The target is the Excalibur calcium-binding domain-containing protein from Agrobacterium vitis.

Target sequence: MALYFTALTMLPLVSCANVPASEHITAANMVETIPTETLWSMLSAASSDFEMRPVEAELVSRGSMVNGTEYVGRRTASSVGTRMFARAPNQPSGLNCSNFASPAAAQRYFLLAGGPTRDVDGLDRDGDGFACEFGNVIRQNSLRFSANSSKRKTHAEVEPSGCYVGPRGGTYTITASGRKNYGGC

Starting minibinder: VDERILRIVELLAELYPPRRGEIEKYAEAYRRNGDLEGLVEFLRKNFDEIKRYFRKNPKAREELKREVEEYVRGVKVISEAKFSLLVVLIAIAA

Predicted starting complex, target first:
Amino acid sequence: MALYFTALTMLPLVSCANVPASEHITAANMVETIPTETLWSMLSAASSDFEMRPVEAELVSRGSMVNGTEYVGRRTASSVGTRMFARAPNQPSGLNCSNFASPAAAQRYFLLAGGPTRDVDGLDRDGDGFACEFGNVIRQNSLRFSANSSKRKTHAEVEPSGCYVGPRGGTYTITASGRKNYGGC
Amino acid sequence: VDERILRIVELLAELYPPRRGEIEKYAEAYRRNGDLEGLVEFLRKNFDEIKRYFRKNPKAREELKREVEEYVRGVKVISEAKFSLLVVLIAIAA
Repeated sequence: MALYFTALTMLPLVSCANVPASEHITAANMVETIPTETLWSMLSAASSDFEMRPVEAELVSRGSMVNGTEYVGRRTASSVGTRMFARAPNQPSGLNCSNFASPAAAQRYFLLAGGPTRDVDGLDRDGDGFACEFGNVIRQNSLRFSANSSKRKTHAEVEPSGCYVGPRGGTYTITASGRKNYGGC
Repeated sequence: VDERILRIVELLAELYPPRRGEIEKYAEAYRRNGDLEGLVEFLRKNFDEIKRYFRKNPKAREELKREVEEYVRGVKVISEAKFSLLVVLIAIAA
């Protein structure tokens, strides 16, 4: 691992926040053409939200939530709910989150419209870069796969998700270790 | 050093004469120490100027676009610096 991270910290957070809308659009389009296996390799190698955001949205839209020890949300879940992007207080809402078939569809649309730099439809009002319910998808997937030992915090801090429906219709809760508990509902 | 990325950067210098010398310096920096961050910042800073040039020079635009898109189709791993570079180049050639 080279020394690049220290040189980059000289101008770090302002530069990331200033990525133009056209680059977000281009990145979202580019990842659509990339095979799933390559997207996982890219996610494993990525160190910025600029790359991770479109890659994770595309992976979730393909139904690919985990690959080996890597999983959607491993590094991005901690930023859910954290304002990173300014939002105009009078920005009109052009679309409703219910207009999308899934949270991943909302996130892909948001990116293809220039999000997170631009939020023309008001899909990311808290400015964390996750449209509609996509942040919840990121957080829930991370809870499913994260290690339990280092974060044996109270249940209140983890806020166990509600009841979920599995692919075969069974209901479950997600434990603090991220495992399914079919007895919990 | 990814030689295909180096060729793309050198191609950019050939296709964009107004800043050729500056782009060649970034190609040399990449060859020497693998650094692409300076080039990405340069392209972002001068984006409108460079995009305007490629809009007026469609043969150069299509050549840049083709080479970048071919790289993306064939790559198995894209580092963060390469990802940023490829994104800004595609946006310039769009």

All structures and binding effects described here were computed, not measured.

The first design combined R44E and L86M. The binder's Arg44, in helix 3, had formed a salt bridge with the target's Glu23, while Leu86 in helix 5 only grazed the target's Met30. With these mutations, predicted binding went down sharply, and the binder could not be placed reliably. Putting a negative charge opposite another was a plausible cause, though L86M may have contributed. The starting design remained the parent.

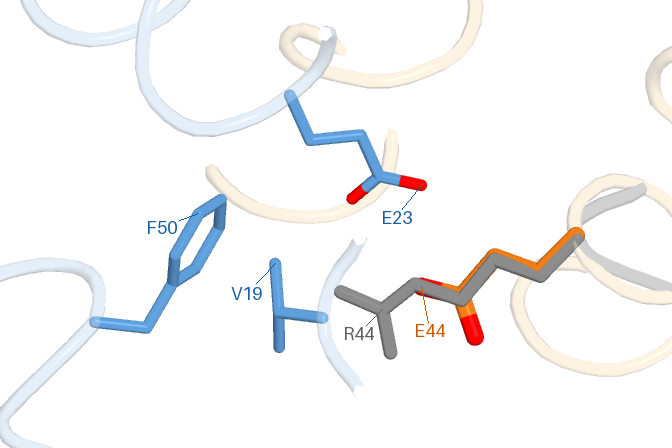
R44E overlaid on the parent's pose near target Val19, Glu23 and Phe50, with the old side chain gray, the new one orange and target residues blue. Dashes in these pictures mark polar contacts in a single prediction; the text counts only contacts that most of the models share.

The next design paired R44E with S84D, at a helix 5 serine that lightly touched the target's Phe50. Modelled binding came out much weaker than for the parent, with no dependable pose. Besides removing the salt bridge partner, this pair probably pushed a charge toward an aromatic surface ill suited to it.

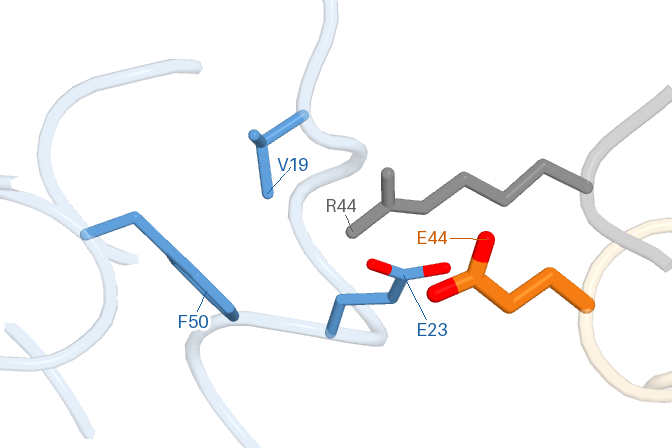
R44E with target Val19, Glu23 and Phe50.

R44Y, K76S and F83L changed the salt-bridging arginine, a loop lysine that brushed the target's Thr38 and Ser41, and a helix 5 phenylalanine nestled among the target's Ala27, Met30, Val31, Met42, Phe50 and Glu51. With these in place, the binder was predicted to fall far short of the parent. No clear binding mode emerged, but leucine may have been too small for that largely hydrophobic pocket, and tyrosine could not supply arginine's charge.

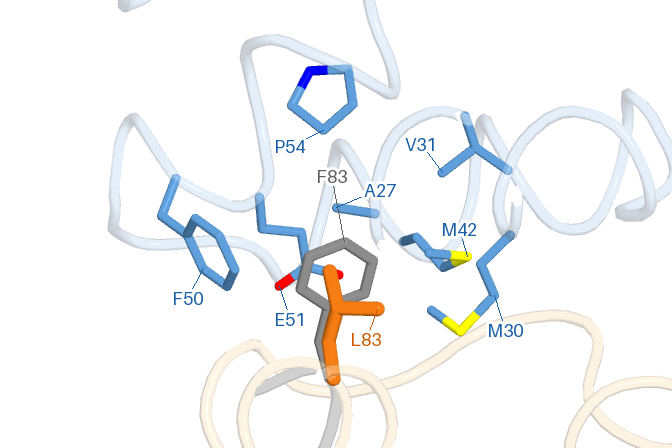
F83L overlaid on the parent's pose, with target residues including Met30, Met42 and Phe50.

R44E then appeared with V77A and S79N, at loop residues that had skimmed the target's Ser41 and Glu51, respectively. The combination seemed unfavorable to computed binding, and its placement was uncertain. The loss was smaller than in the earlier R44E designs, suggesting that the accompanying mutations mattered too.

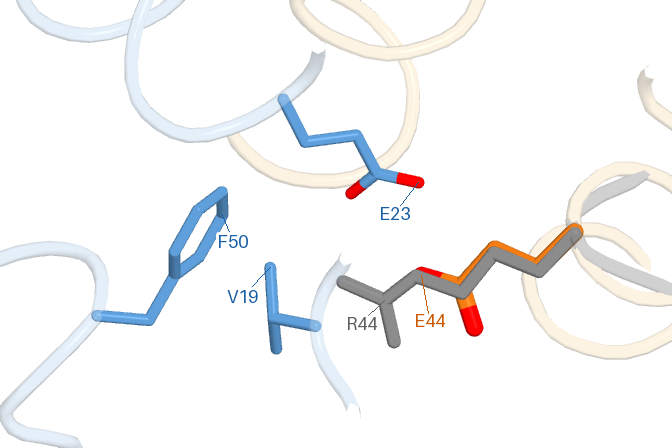
R44E overlaid on the parent's pose beside target Val19, Glu23 and Phe50.

Next came I78M, F83V and L86Y. In the binder, loop residue Ile78 had rested on the target's Met42, Phe83 had filled the pocket, and Leu86 had just reached the target's Met30. When these mutations were applied, binding was predicted to weaken greatly, leaving no trustworthy pose. Valine probably left much of the pocket empty, although the other changes could share the blame.

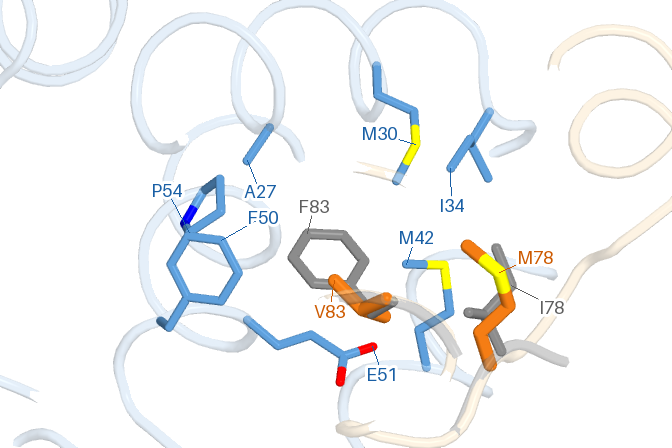
F83V and I78M overlaid on the parent's pose, with target residues including Met30, Ile34, Met42 and Phe50.

K76P and E80S replaced the loop lysine near the target's Thr38 and a helix 5 glutamate that hydrogen-bonded to the target's Ser47 and Ser48. The pair was expected to raise affinity, and this design became the parent. The binder's Pro76 made a backbone hydrogen bond to target Thr38, while Ser80 hydrogen-bonded to target Ser47, including its backbone, and Glu51. Proline may have steadied the loop, and serine may have turned repulsion from Glu51 into a useful interaction.

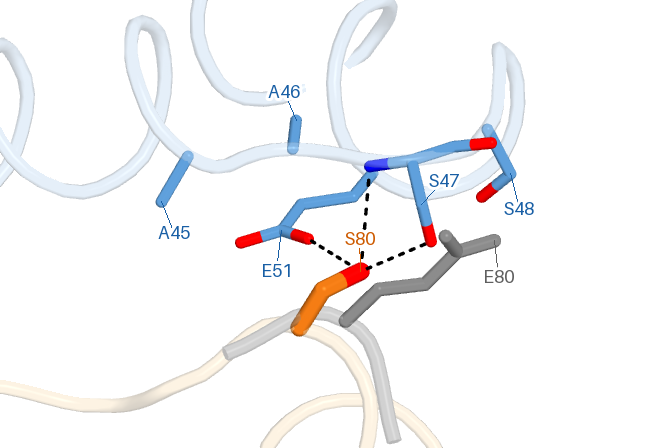
E80S with target residues including Ser47, Ser48 and Glu51.

On this parent, R44Y, V72L and F83I altered the salt bridge position, a helix 4 valine lying against the target's Met30, and the pocket phenylalanine. Predicted binding went down steeply, and the new contacts could not be determined. Like leucine and valine, isoleucine lacks a broad, flat ring, which may have mattered as much as the loss of arginine.

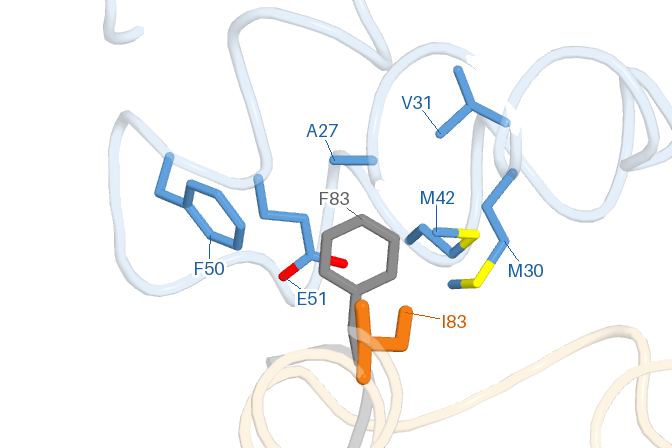
F83I overlaid on the parent's pose, with target residues including Ala27, Met30, Met42 and Phe50.

V72L, V77I and V88G changed three binder valines. Val72 had leaned on target Met30, Val77 had grazed target Thr38, and Val88 in helix 5 had sat against target Glu23. Computed binding came out far weaker than for the parent, without a settled pose. Glycine was a reasonable suspect, since it removes a packing side chain and tends to loosen helices, but Leu72 might also have crowded the interface.

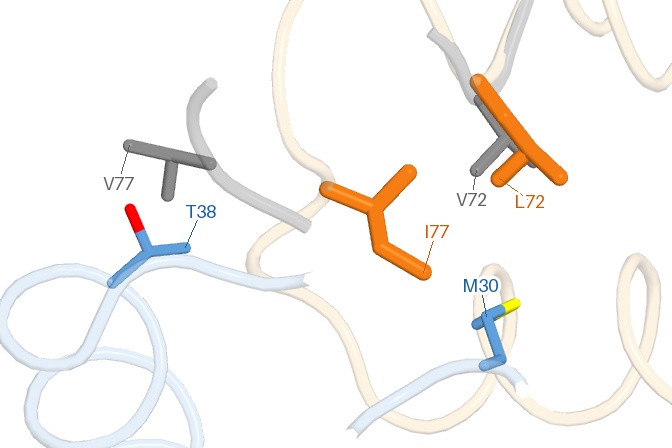
V72L and V77I overlaid on the parent's pose near target Met30 and Thr38.

Another design carried V68L, V77Y and I90F. The binder's Val68 in helix 4 had no lasting target contact, Val77 had very little, and Ile90 in helix 5 lay against the target's Thr26 and Met30. With these in place, the binder was predicted to outbind the parent, and all three were kept. Tyr77 now lay across target Ser41 and Ala45, Phe90 rested on target Met30, and Leu68 still made no steady contact. The binder's Val75 also gained a backbone hydrogen bond to target Thr38. The larger rings may have covered the surface better.

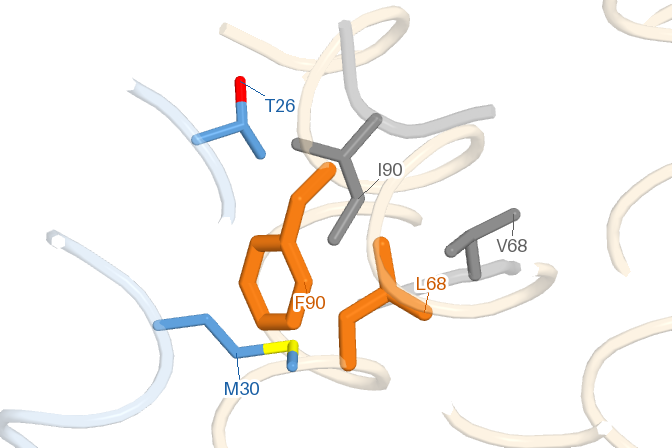
I90F and V68L with target Thr26 and Met30.

R44Y, F83Y and F90D then replaced the arginine paired with target Glu23 and two phenylalanines that contacted target Met30. The set seemed highly unfavorable to modelled binding and gave no reliable complex. Aspartate is a poor partner for methionine, and tyrosine's hydroxyl may have been costly to bury in the pocket, on top of the missing salt bridge.

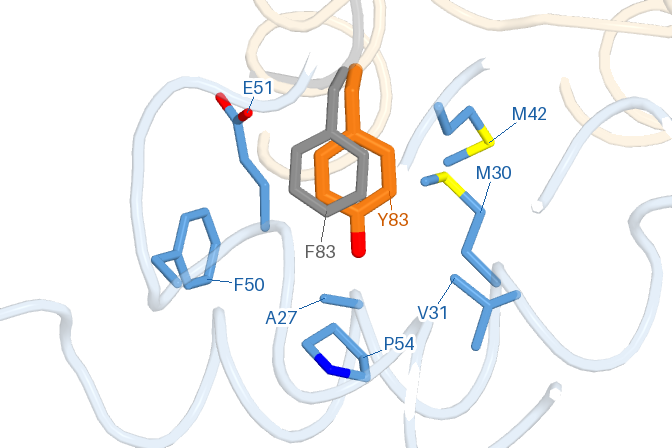
F83Y overlaid on the parent's pose, with target residues including Met30, Met42, Phe50 and Glu51.

S80K and V87H both fell in helix 5. Ser80 had hydrogen-bonded to the target's Ser47 and Glu51, and Val87 had been tucked among the target's Glu23, Thr26, Ala27, Met30 and Phe50. When both were applied, binding was predicted to weaken severely, with no convincing pose. Histidine was probably too bulky and polar for the valine's niche, and lysine may have been too long to reproduce serine's bonds.

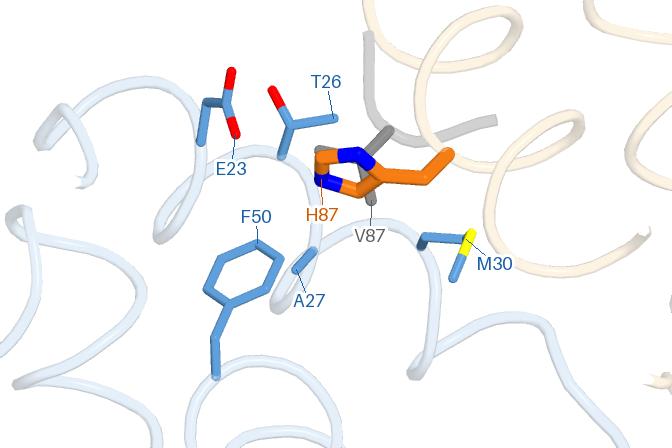
V87H with target Glu23, Thr26, Ala27, Met30 and Phe50.

V75A and Y77L changed the binder's loop, where Val75 had made its backbone bond to target Thr38 and Tyr77 had covered target Ser41 and Ala45. These mutations were expected to increase affinity, giving a new parent. Ala75 only brushed Thr38, and Leu77 held on to Ser41 but not Ala45. These reduced contacts did not explain the gain.

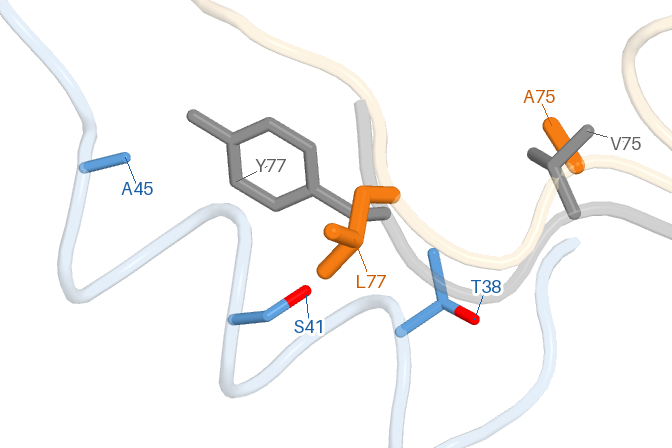
Y77L and V75A with target Thr38, Ser41 and Ala45.

K82M in helix 5 and A94S at the binder's C-terminus involved residues with no persistent target contact. Predicted binding went up, and both mutations were carried forward. Neither new residue engaged the target steadily either, so any benefit was presumably indirect.

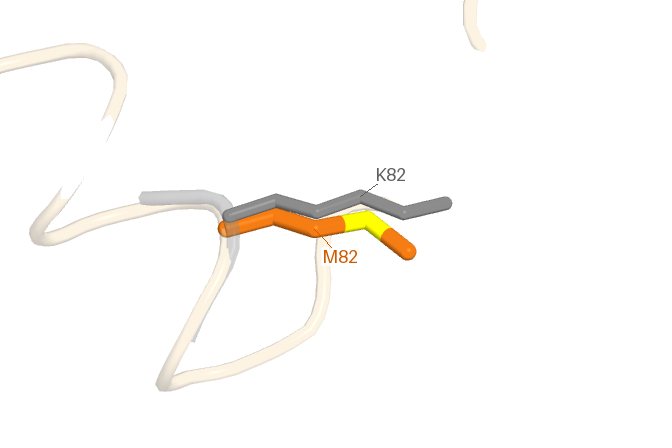
K82M, with no target residue near enough to be drawn.

R73Y and A91L replaced a helix 4 arginine that skimmed the target's Pro35 and a helix 5 alanine seated on the target's Thr26. Modelled binding came out weaker than for the parent. Tyr73 still only skimmed Pro35, while Leu91 reached the target's Ser22 and Glu23 as well as Thr26. Touching more did not mean binding better, perhaps because leucine shielded polar groups from water or because the arginine's charge had been useful.

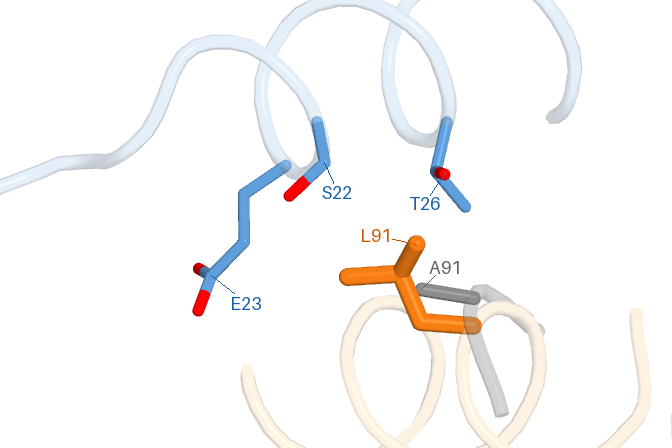
A91L with target Ser22, Glu23 and Thr26.

K45E and F47L in helix 3 came with A81S in helix 5, all at binder positions lacking steady target contact. Together they seemed very unfavorable to predicted binding, and no pose could be trusted. Contacts offered no explanation, though the binder's own fold or charge balance may have suffered.

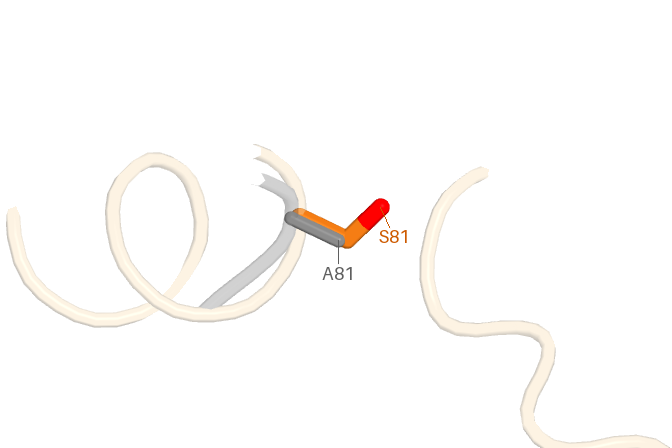
A81S overlaid on the parent's pose, with no target residue near enough to be drawn.

G74S, L77Y and V88L changed a helix 4 glycine without stable target contact, the loop leucine on target Ser41, and a helix 5 valine that by now scarcely reached target Glu23. With these in place, the binder was predicted to outperform the parent, and all three were kept. Leu88 pressed against Glu23 and the binder's Val72 gained contact with target Ile34, while Tyr77 only grazed target Thr38 and Ser41, and Ser74 made no steady contact. Leucine's longer reach may have helped, as may a helix made firmer by losing a glycine.

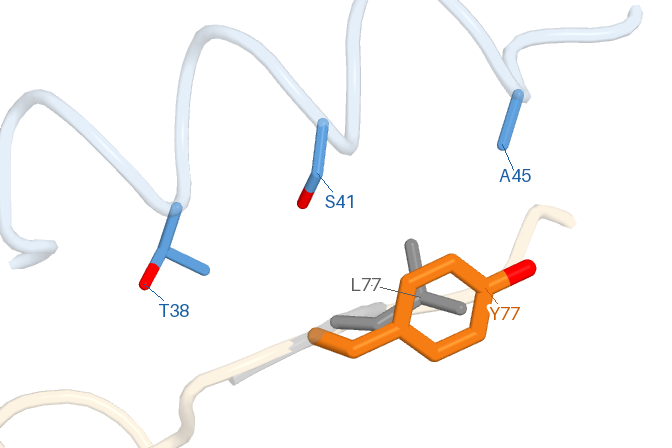
L77Y with target Thr38, Ser41 and Ala45.

That design was the best overall, with a confidently modelled interface and much stronger predicted binding than the start. It carried V68L, G74S, V75A, K76P, V77Y, E80S, K82M, V88L, I90F and A94S.

Final minibinder: VDERILRIVELLAELYPPRRGEIEKYAEAYRRNGDLEGLVEFLRKNFDEIKRYFRKNPKAREELKRELEEYVRSAPYISSAMFSLLVLLFAIAS

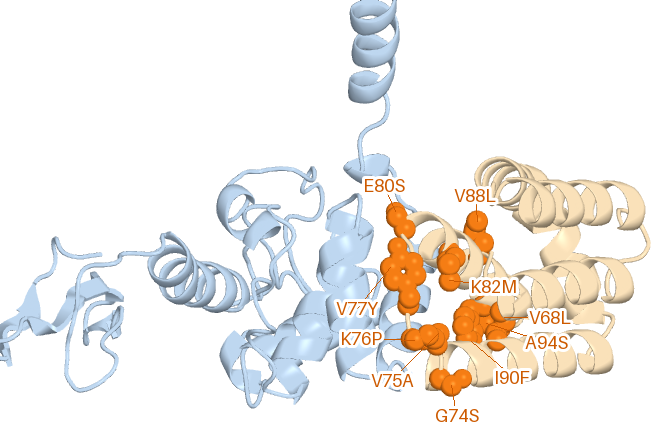
The final complex, with the target pale blue, the binder pale orange and side chains that differ from the start as orange spheres.

For this target, the predictions favored a hydrophobic binder face laid over the target's Thr26, Ala27, Met30, Met42 and Phe50. The binder's Phe83 and Val87 formed its center, supported by Val72, Ile78, Leu86, Phe90 and a small Ala91. Around it, they favored a positive Arg44 and a nonpolar Leu88 against target Glu23, a small hydrogen-bonding Ser80 beside target Ser47 and Glu51, and a proline-containing loop whose backbone could bond to target Thr38. Binder position 77 accepted either leucine or tyrosine.

The predictions disfavored designs that replaced the binder's Arg44 or Phe83, put charged or polar groups on the hydrophobic face, enlarged Val72 or Ala91, or introduced glycine into helix 5. Positions away from the interface were not automatically safe to change. Because every design carried several mutations, each of these preferences is an inference from combinations.